# Designing a nanobody against a GST N-terminal domain-containing protein

The target is a protein containing a GST N-terminal domain, and the sequence used here may represent just one domain of it.

Target sequence: MSDTTSRPIVYFKNNCPFCLKVKLFLLEAGMMDDVEIREFEPGSKQEKEIRAELDTRLEKVSFPSAQLEPGRYIAESDDIIAFLAARSGREPASMPVLNNYVEGALKPMLKLWKENLELKAAAA

The site is mostly helical. It runs from Asp78 and Asp79 past Ala82, Phe83 and Ala86, through a loop holding Gly89 and Glu91, and on to Pro92, Leu98 and Glu103. Strand residues Leu68, Arg72 and Ile74 lie at its edge.

The binder is a nanobody of 114 residues.

Starting sequence: QVQLVETGGGLVQPGGSLRLSCTASGFSVEDYNQTWYRQAPGKQRELVAVILRSRNETNYTDSVRGRFTISRDNTKNMVYLQMNSLKPEDTAVYYCNVIFGTSWGQGTQVTVSS

Co-folded model of the target and the binder:
């Protein structure tokens, strides 16, 4: 039986706030070596290759995405974190750096972005 | 507000089984990644199992894989942990939560005595 470990593969778009959430989890959990990371710059040839792979596997391509096991794909940063956390036994809610980013930067940024869009629509 | 209540713990012999139940109120269990954690005396709380809101996929920490099964019943708004082949090292207080939840219930004690 040759079923050893296959590492999950995580697909990151550079400059993506939700991708950064998963990266921070991996760093704080000490799991950077437990996954294979495939990251691309927006607009690059590597983006096209990664999207082509994911387009046949996901109903909608988005980032971050992950291949949990050969042929088994998911998206959504919180789902990916939940899967990885269970493998390590680590508790994401207790990770101070991850939670500081989520509460102090990510959520406020999304709120401000939404308000900006609403203000622009009202000004039109 | 959000409340999670754990039940089903007890005293069991090694090799035995228990099913834990988690009753949720104030939110729908299908909208969040649901988890079971455990905490043994003097140790840090650890994640045991997760059921993803997407596709109901599950995962487990290595020490329980193949012995424990997480599941949920969206119509009853409940999450379960079926625990088989119990070992003394499974002795702990068990808690359910959403993956990023910071509010904890009282938990349910599982004691596996040799």
């Amino acid at each position: 039986m040759s079923d050893t470990t296959s590492r999950p593969i995580v697909y990151f778009k550079n400059n993506c706030p939700f991708c950064l959430k998963v990266k921070l989890f991996l760093l704080e959990a000490g799991m950077m070596d437990d996954v294979e990371i495939r990251e691309f710059e927006p607009g690059s040839k590597q983006e096209k290759e990664i999207r082509a792979e994911l387009d046949t596997r996901l109903e909608k391509v988005s980032f971050p995405s992950a291949q949990l096991e050969p042929g088994r794909y998911i998206a959504e940063s919180d789902d990916i974190i939940a899967f990885l956390a269970a493998r390590s036994g680590r508790e994401p809610a207790s990770m101070p750096v991850l939670n500081n980013y989520v509460e102090g930067a990510l959520k406020p940024m999304l709120k401000l972005w939404k308000e900006n869009l609403e203000l622009k629509a009202a000004a039109a | 507000q959000v409340q999670l209540v754990e039940t089903g713990g007890g005293l069991v012999q090694p090799g035995g089984s228990l099913r834990l139940s988690c009753t949720a109120s104030g939110f729908s269990v299908e909208d969040y990644n649901q988890t079971w954690y455990r905490q043994a005396p003097g140790k840090q709380r650890e994640l045991v199992a997760v059921i993803l809101r997407s596709r109901n996929e599950t995962n487990y920490t290595d020490s329980v894989r193949g012995r424990f099964t997480i599941s949920r019943d969206n119509t009853k708004n409940m999450v379960y942990l079926q625990m088989n082949s119990l070992k003394p090292e499974d002795t702990a207080v068990y808690y359910c939560n959403v993956i990023f939840g910071t509010s904890w219930g009282q938990g349910t004690q599982v004691t596996v005595s040799s």

Numbering is sequential along each chain and follows no antibody scheme. All structures and binding effects here are computed, not measured, and may be mistaken.

Each candidate mutates the reference, the best nanobody so far, and is compared with it. The starting design is the first reference.

## V50W, R53S and E57L

What happens when CDR2 takes V50W, R53S and E57L together? Predicted binding is greatly reduced, and the reference stands. The binder's Val50 rests against target Ala82 and Ala86, while its Arg53 forms salt bridges with target Glu76 and Asp79, and its Glu57 with target Arg72. The candidate cannot be placed reliably. Tryptophan may be too bulky for the space over the alanines, but no mutation is isolated.

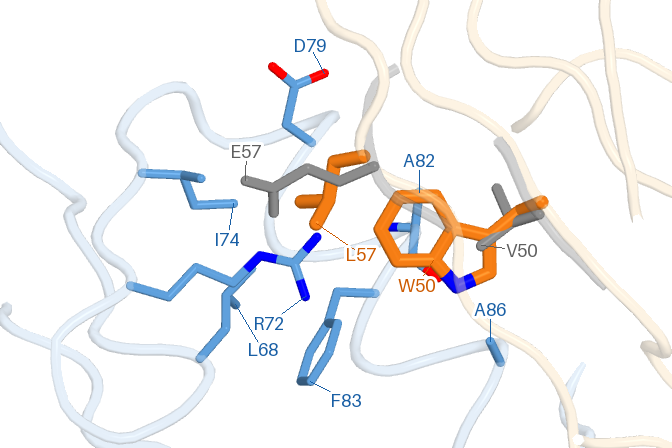
V50W and E57L near target Arg72, Ala82, Phe83 and Ala86, with old side chains in gray, new ones in orange and target residues in blue. The close-ups each come from a single predicted structure, whose polar contacts are dashed; some don't hold up in repeat predictions, and the text doesn't count them.

## F100L

How does F100L, in CDR3, fare? The nanobody is far less likely to bind, by the model, and the mutation is dropped. Its Phe100 lies against target Asp78, Ile81 and Pro92, whereas with leucine no dependable binding arrangement emerges. Both side chains are hydrophobic, so the ring's broad, flat face is probably what matters.

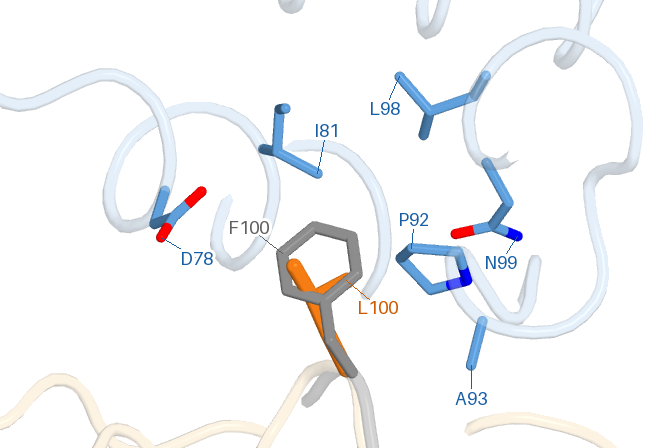
F100L, overlaid on the reference's pose, near target Asp78, Ile81 and Pro92.

## N33I

What does N33I do in CDR1? The modelled interface improves, and this candidate becomes the reference. The binder's Asn33 hydrogen-bonds to target Asp79 and the backbone of Asp78, and touches Ala82. Isoleucine nestles against the same residues without those bonds, and the binder's Ser54 also loses its hydrogen bond to Asp79. A close nonpolar fit seems worth more here, perhaps because polar groups must shed water before they can pair.

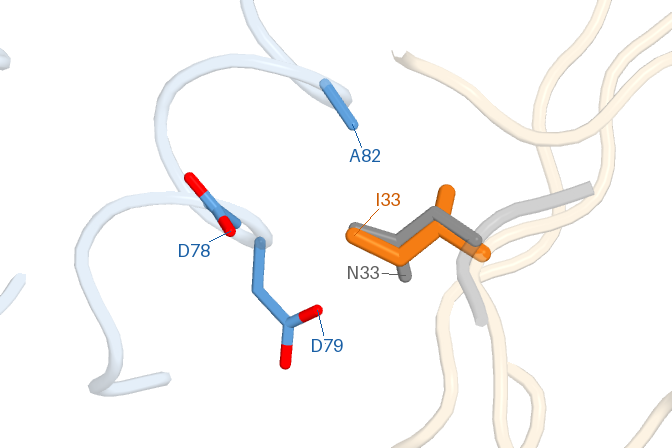
N33I beside target Asp78, Asp79 and Ala82.

## E57I

And E57I, in CDR2? It is predicted to bind better, so Ile57 joins Ile33 in the reference. The binder gives up its salt bridge with target Arg72 and instead leans on target Phe83, while its Phe100 gains contact with target Leu98. An exposed salt bridge competes with water, and covering an aromatic ring plausibly brings more.

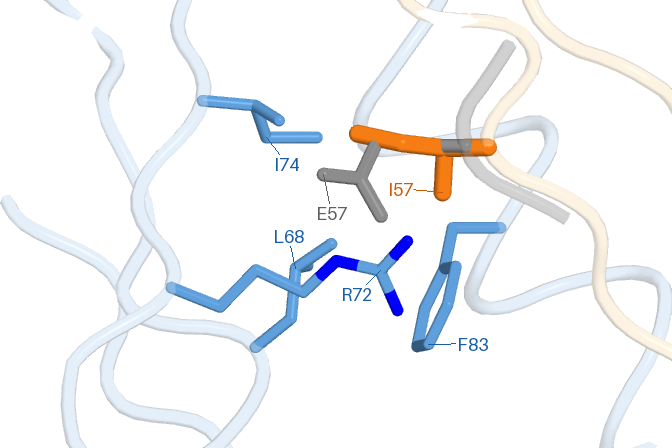
E57I with target Leu68, Arg72, Ile74 and Phe83.

## F100W

What follows from F100W in CDR3? Predicted binding is essentially unchanged, and the reference keeps Phe100. Tryptophan retains contact with target Asp78, Pro92 and Leu98, trades Ile81 for Ala93, and adds a hydrogen bond to Asp78. This patch apparently accepts either aromatic side chain, and the added bond brings no net gain.

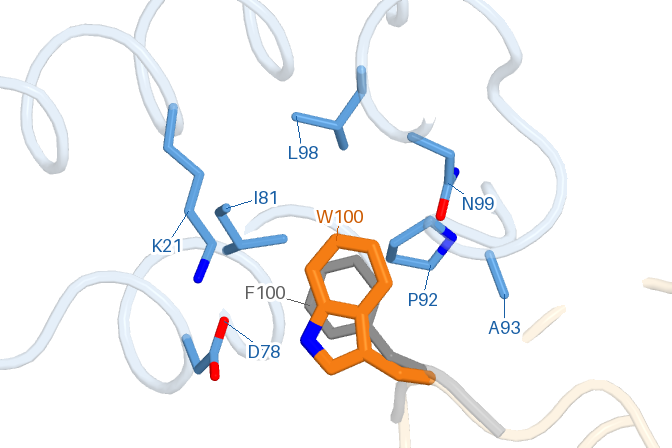
F100W among target Asp78, Ile81, Pro92, Ala93 and Leu98.

## R53F

Which way does R53F move things in CDR2? The predicted effect is negative, so Arg53 stays. Its salt bridge with target Asp79 gives way to a backbone hydrogen bond and ring contact with that residue. The binder's Arg55 also loses a hydrogen bond to the backbone of target Tyr73. A rigid aromatic ring may be a poor neighbour for this acidic patch.

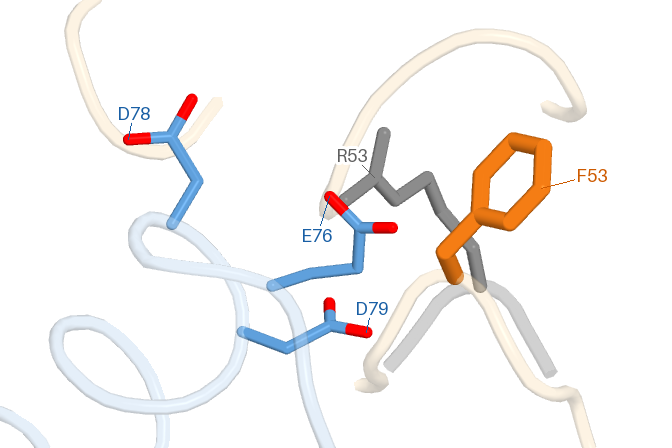
R53F near target Glu76, Asp78 and Asp79.

## T58V

How does the model respond to T58V in CDR2? Predicted binding stays about level, and the mutation is not kept. The binder's Thr58 only grazes target Phe83, and the similarly shaped valine grazes Phe83 and Arg72, suggesting a peripheral position. The bond from binder Arg55 to target Tyr73 disappears here too, so it seems to count for little.

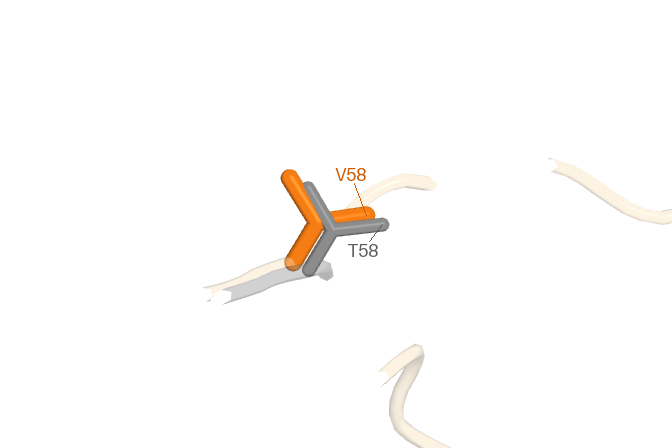
T58V, with no target residue near enough to be drawn.

## L52F, I57V and I99L

What of L52F and I57V in CDR2, combined with I99L in CDR3? The candidate is predicted to bind much worse and is set aside. In the reference, binder Leu52 touches target Asp79, Ile57 meets target Phe83, and Ile99 covers target Ala82 and Pro92. The model finds no convincing placement for the candidate. All the mutations preserve hydrophobicity, which suggests that shape matters, though it is unclear at which position.

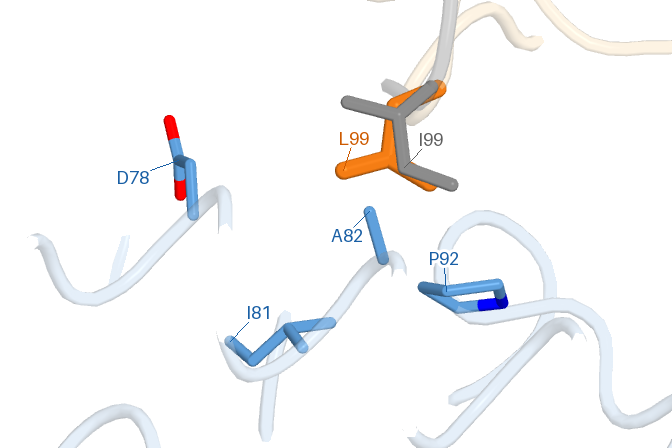
I99L near target Asp78, Ile81, Ala82 and Pro92.

## I57L, N59D and T102N

Where do I57L and N59D in CDR2, with T102N in CDR3, leave the design? The modelled interface deteriorates sharply, and the reference holds. Binder Leu57 merely brushes target Arg72 and Phe83. Binder Asp59 still touches Phe83 and gains a salt bridge with target Arg87, but lacks asparagine's hydrogen bond to the Phe83 backbone and its contact with Ala86.

Binder position 102 loses a faint touch on target Ala93, and the binder's Arg55 and Phe100 let go of target Tyr73 and Leu98, respectively. A looser fit around Phe83 is a plausible cause, although the blame cannot be divided.

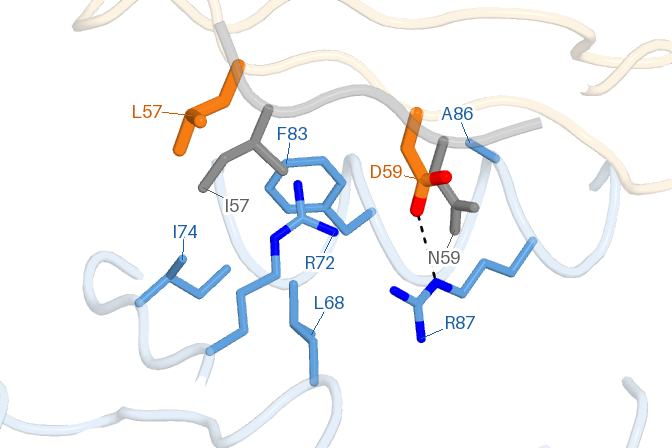
N59D and I57L near target Arg72, Phe83, Ala86 and Arg87.

## R55H, T58I and T102P

What is the effect of R55H and T58I in CDR2 alongside T102P in CDR3? Predicted binding is reduced, and none is carried forward. Binder His55 lacks arginine's bond to target Tyr73, Ile58 skims target Phe83 as threonine does, and Pro102 loses the slight contact with target Ala93. These marginal contacts do not readily explain the decline.

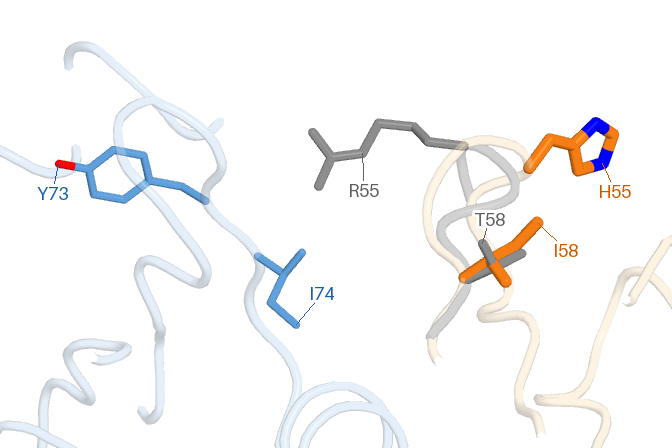
R55H and T58I with target Tyr73 and Ile74.

## F100I

How does CDR3 take F100I? The nanobody is less likely to bind, by the model, so Phe100 remains. Isoleucine makes no lasting contact where the ring touches target Asp78, Ile81, Pro92 and Leu98. Together with the leucine and tryptophan results, this points to a need for a large aromatic surface.

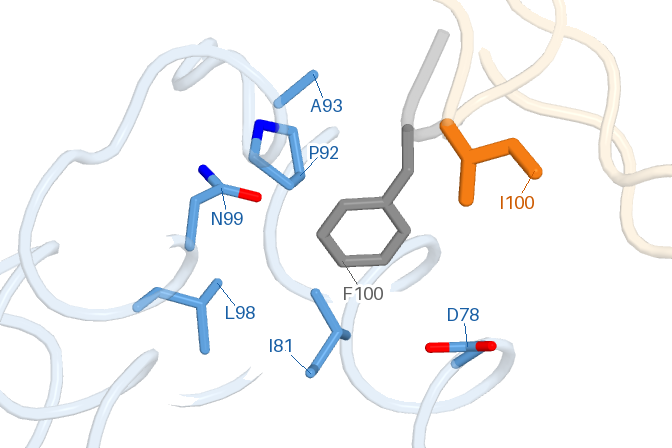
F100I near target Asp78, Ile81, Pro92 and Leu98.

## R53L

What comes of R53L in CDR2? The predicted effect is neutral, and the reference retains arginine. A backbone hydrogen bond to target Asp79 replaces the salt bridge, and binder Leu52 picks up contact with target Ala82. The charge therefore looks dispensable, and phenylalanine's poorer showing may reflect its bulk or shape.

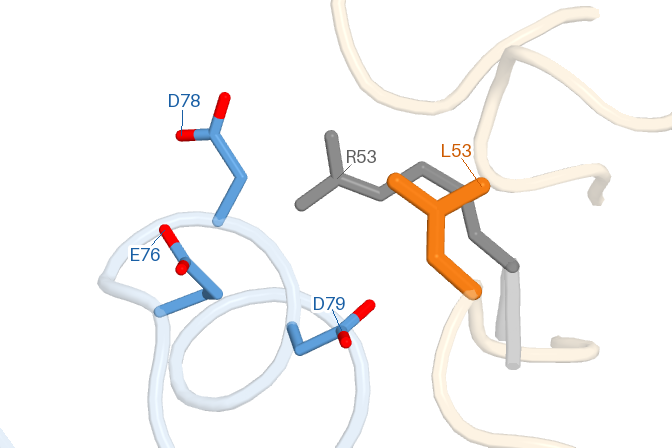
R53L beside target Glu76, Asp78 and Asp79.

## N59L

And if CDR2 carries N59L? Predicted binding falls steeply, and Asn59 is kept. Leucine still touches target Phe83 but loses Ala86, and its side chain cannot hydrogen-bond to the Phe83 backbone. Binder Val50 also parts from target Ala82 and Ala86, and binder Ile57 from Phe83. Asparagine's amide probably holds this part of the binder in register, which would also fit the result for the candidate carrying aspartate.

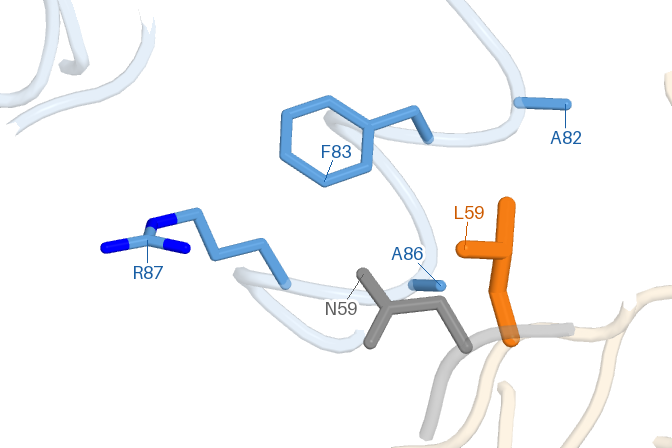
N59L with target Ala82, Phe83, Ala86 and Arg87.

## R55G, I99Y and F100W

What happens with R55G in CDR2, plus I99Y and F100W in CDR3? Predicted binding is improved, and all three enter the reference. Binder Gly55 gives up the bond to target Tyr73. Binder Tyr99 keeps isoleucine's contacts with target Ala82 and Pro92, reaches Ile81 and Asp78, and hydrogen-bonds to Asp78.

Binder Trp100 leaves Asp78 and Ile81, spreads over target Pro92, Ala93, Leu98, Asn99 and Val102, and hydrogen-bonds to Glu103. The rings appear to share out a wider surface. Since F100W alone makes no predicted difference, the gain seems to need one or both of the other mutations.

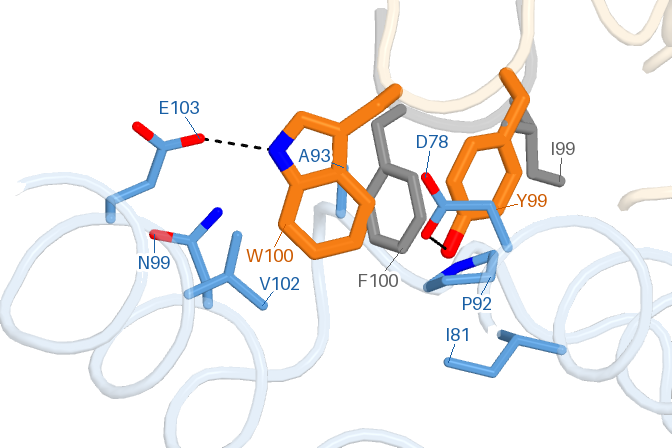
F100W and I99Y among target Asp78, Ile81, Pro92, Val102 and Glu103.

## V50A, R53F and I57P

How do V50A, R53F and I57P fare together in CDR2? The predicted effect is strongly negative, and the reference is retained. There, binder Val50 covers target Ala82 and Ala86, Arg53 pairs with target Asp79, and Ile57 now touches target Leu68, Arg72 and Phe83. The candidate has no trustworthy docked position. R53F is already unfavorable alone in an earlier reference, while alanine may leave a gap and proline may distort the backbone.

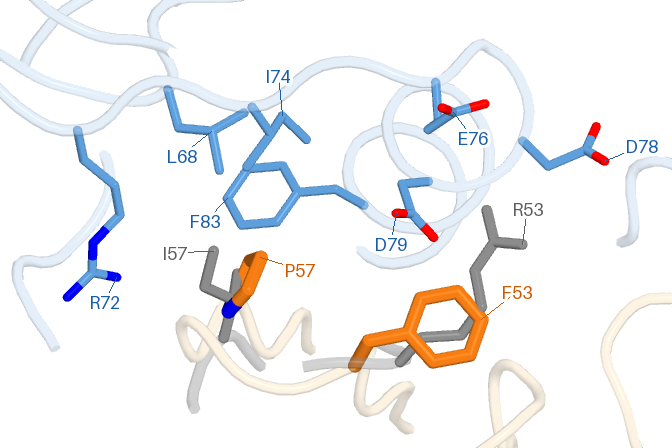
R53F and I57P, overlaid on the reference's pose, near target Leu68, Arg72, Asp79 and Phe83.

## I33T, R53K and I57P

What about I33T in CDR1 with R53K and I57P in CDR2? This candidate is much less likely to bind, by the model, and is discarded. Its placement is too uncertain to show what replaces the contacts of binder Ile33 with target Asp78, Asp79 and Ala82, or those at positions 53 and 57. Lysine preserves the charge, so suspicion falls more on the two lost isoleucines, though neither change is tested alone.

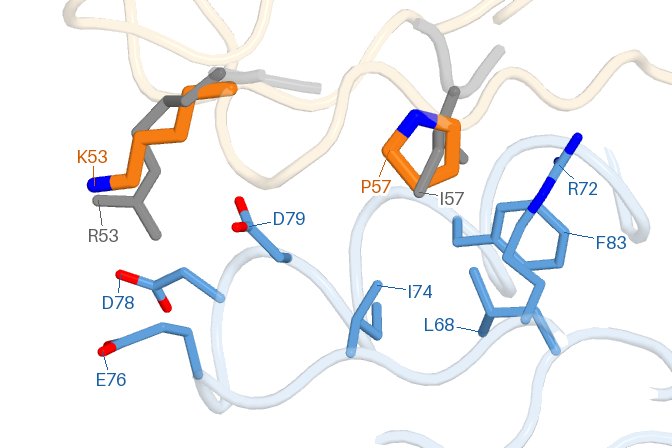
I57P and R53K near target Arg72, Glu76, Asp79 and Phe83.

## V50T

What does V50T do in CDR2? The modelled interface deteriorates greatly, so Val50 stays. Threonine keeps contact with target Ala86 but loses Ala82. It is nearly valine's shape, with a hydroxyl replacing a methyl group, so the likely cost is placing a polar group against a nonpolar helix face.

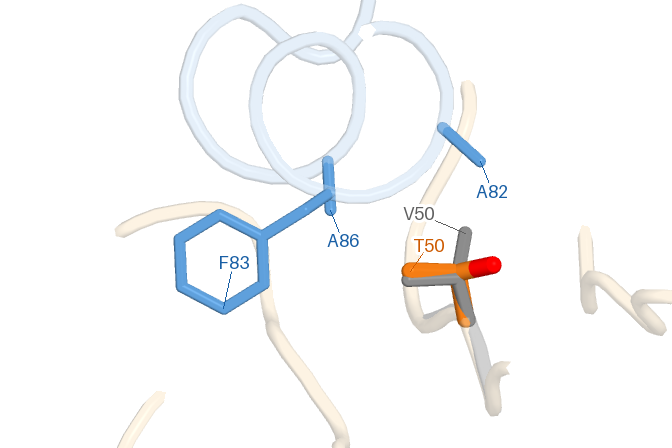
V50T beside target Ala82, Phe83 and Ala86.

## The resulting design

The best design carries N33I, R55G, E57I, I99Y and F100W. It is predicted to bind far better than the starting nanobody, and its interface is modelled with confidence.

Final sequence: QVQLVETGGGLVQPGGSLRLSCTASGFSVEDYIQTWYRQAPGKQRELVAVILRSGNITNYTDSVRGRFTISRDNTKNMVYLQMNSLKPEDTAVYYCNVYWGTSWGQGTQVTVSS

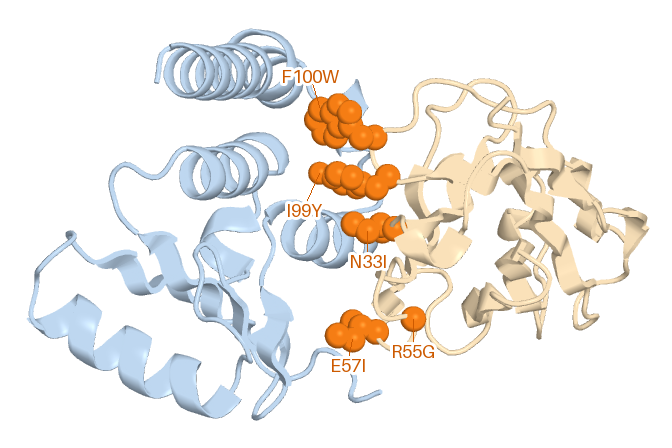
The whole final complex, with the target in pale blue, the binder in pale orange and side chains that differ from the start as orange spheres.

## What this target wants from a binder

The predictions favor close-fitting nonpolar side chains along the target helix from Asp78 to Ala86. In the binder, that means isoleucine at 33 against target Asp78, Asp79 and Ala82, valine at 50 over Ala82 and Ala86, and isoleucine at 57 against Phe83. Position 59 is a polar exception, where asparagine bonds to the target backbone.

In CDR3, the model favors an aromatic residue at 100. The best arrangement pairs binder Tyr99, reaching target Asp78 and Ile81, with Trp100, stretching from target Pro92 to Glu103, in a design that also carries Gly55.

The framework contributes too, though it is untested by mutation. Binder Tyr37, Arg45 and Trp104 meet target Glu91, while Leu47 and Thr61 form backbone hydrogen bonds with target Gly89 and Ala86, respectively.

The salt bridges at binder positions 53 and 57 appear expendable, and position 58 tolerates valine. The predictions argue against threonine at 50, phenylalanine at 53, leucine at 59, and leucine or isoleucine at 100. Proline at 57 and tryptophan or alanine at 50 are also suspect, though they appear only in combinations.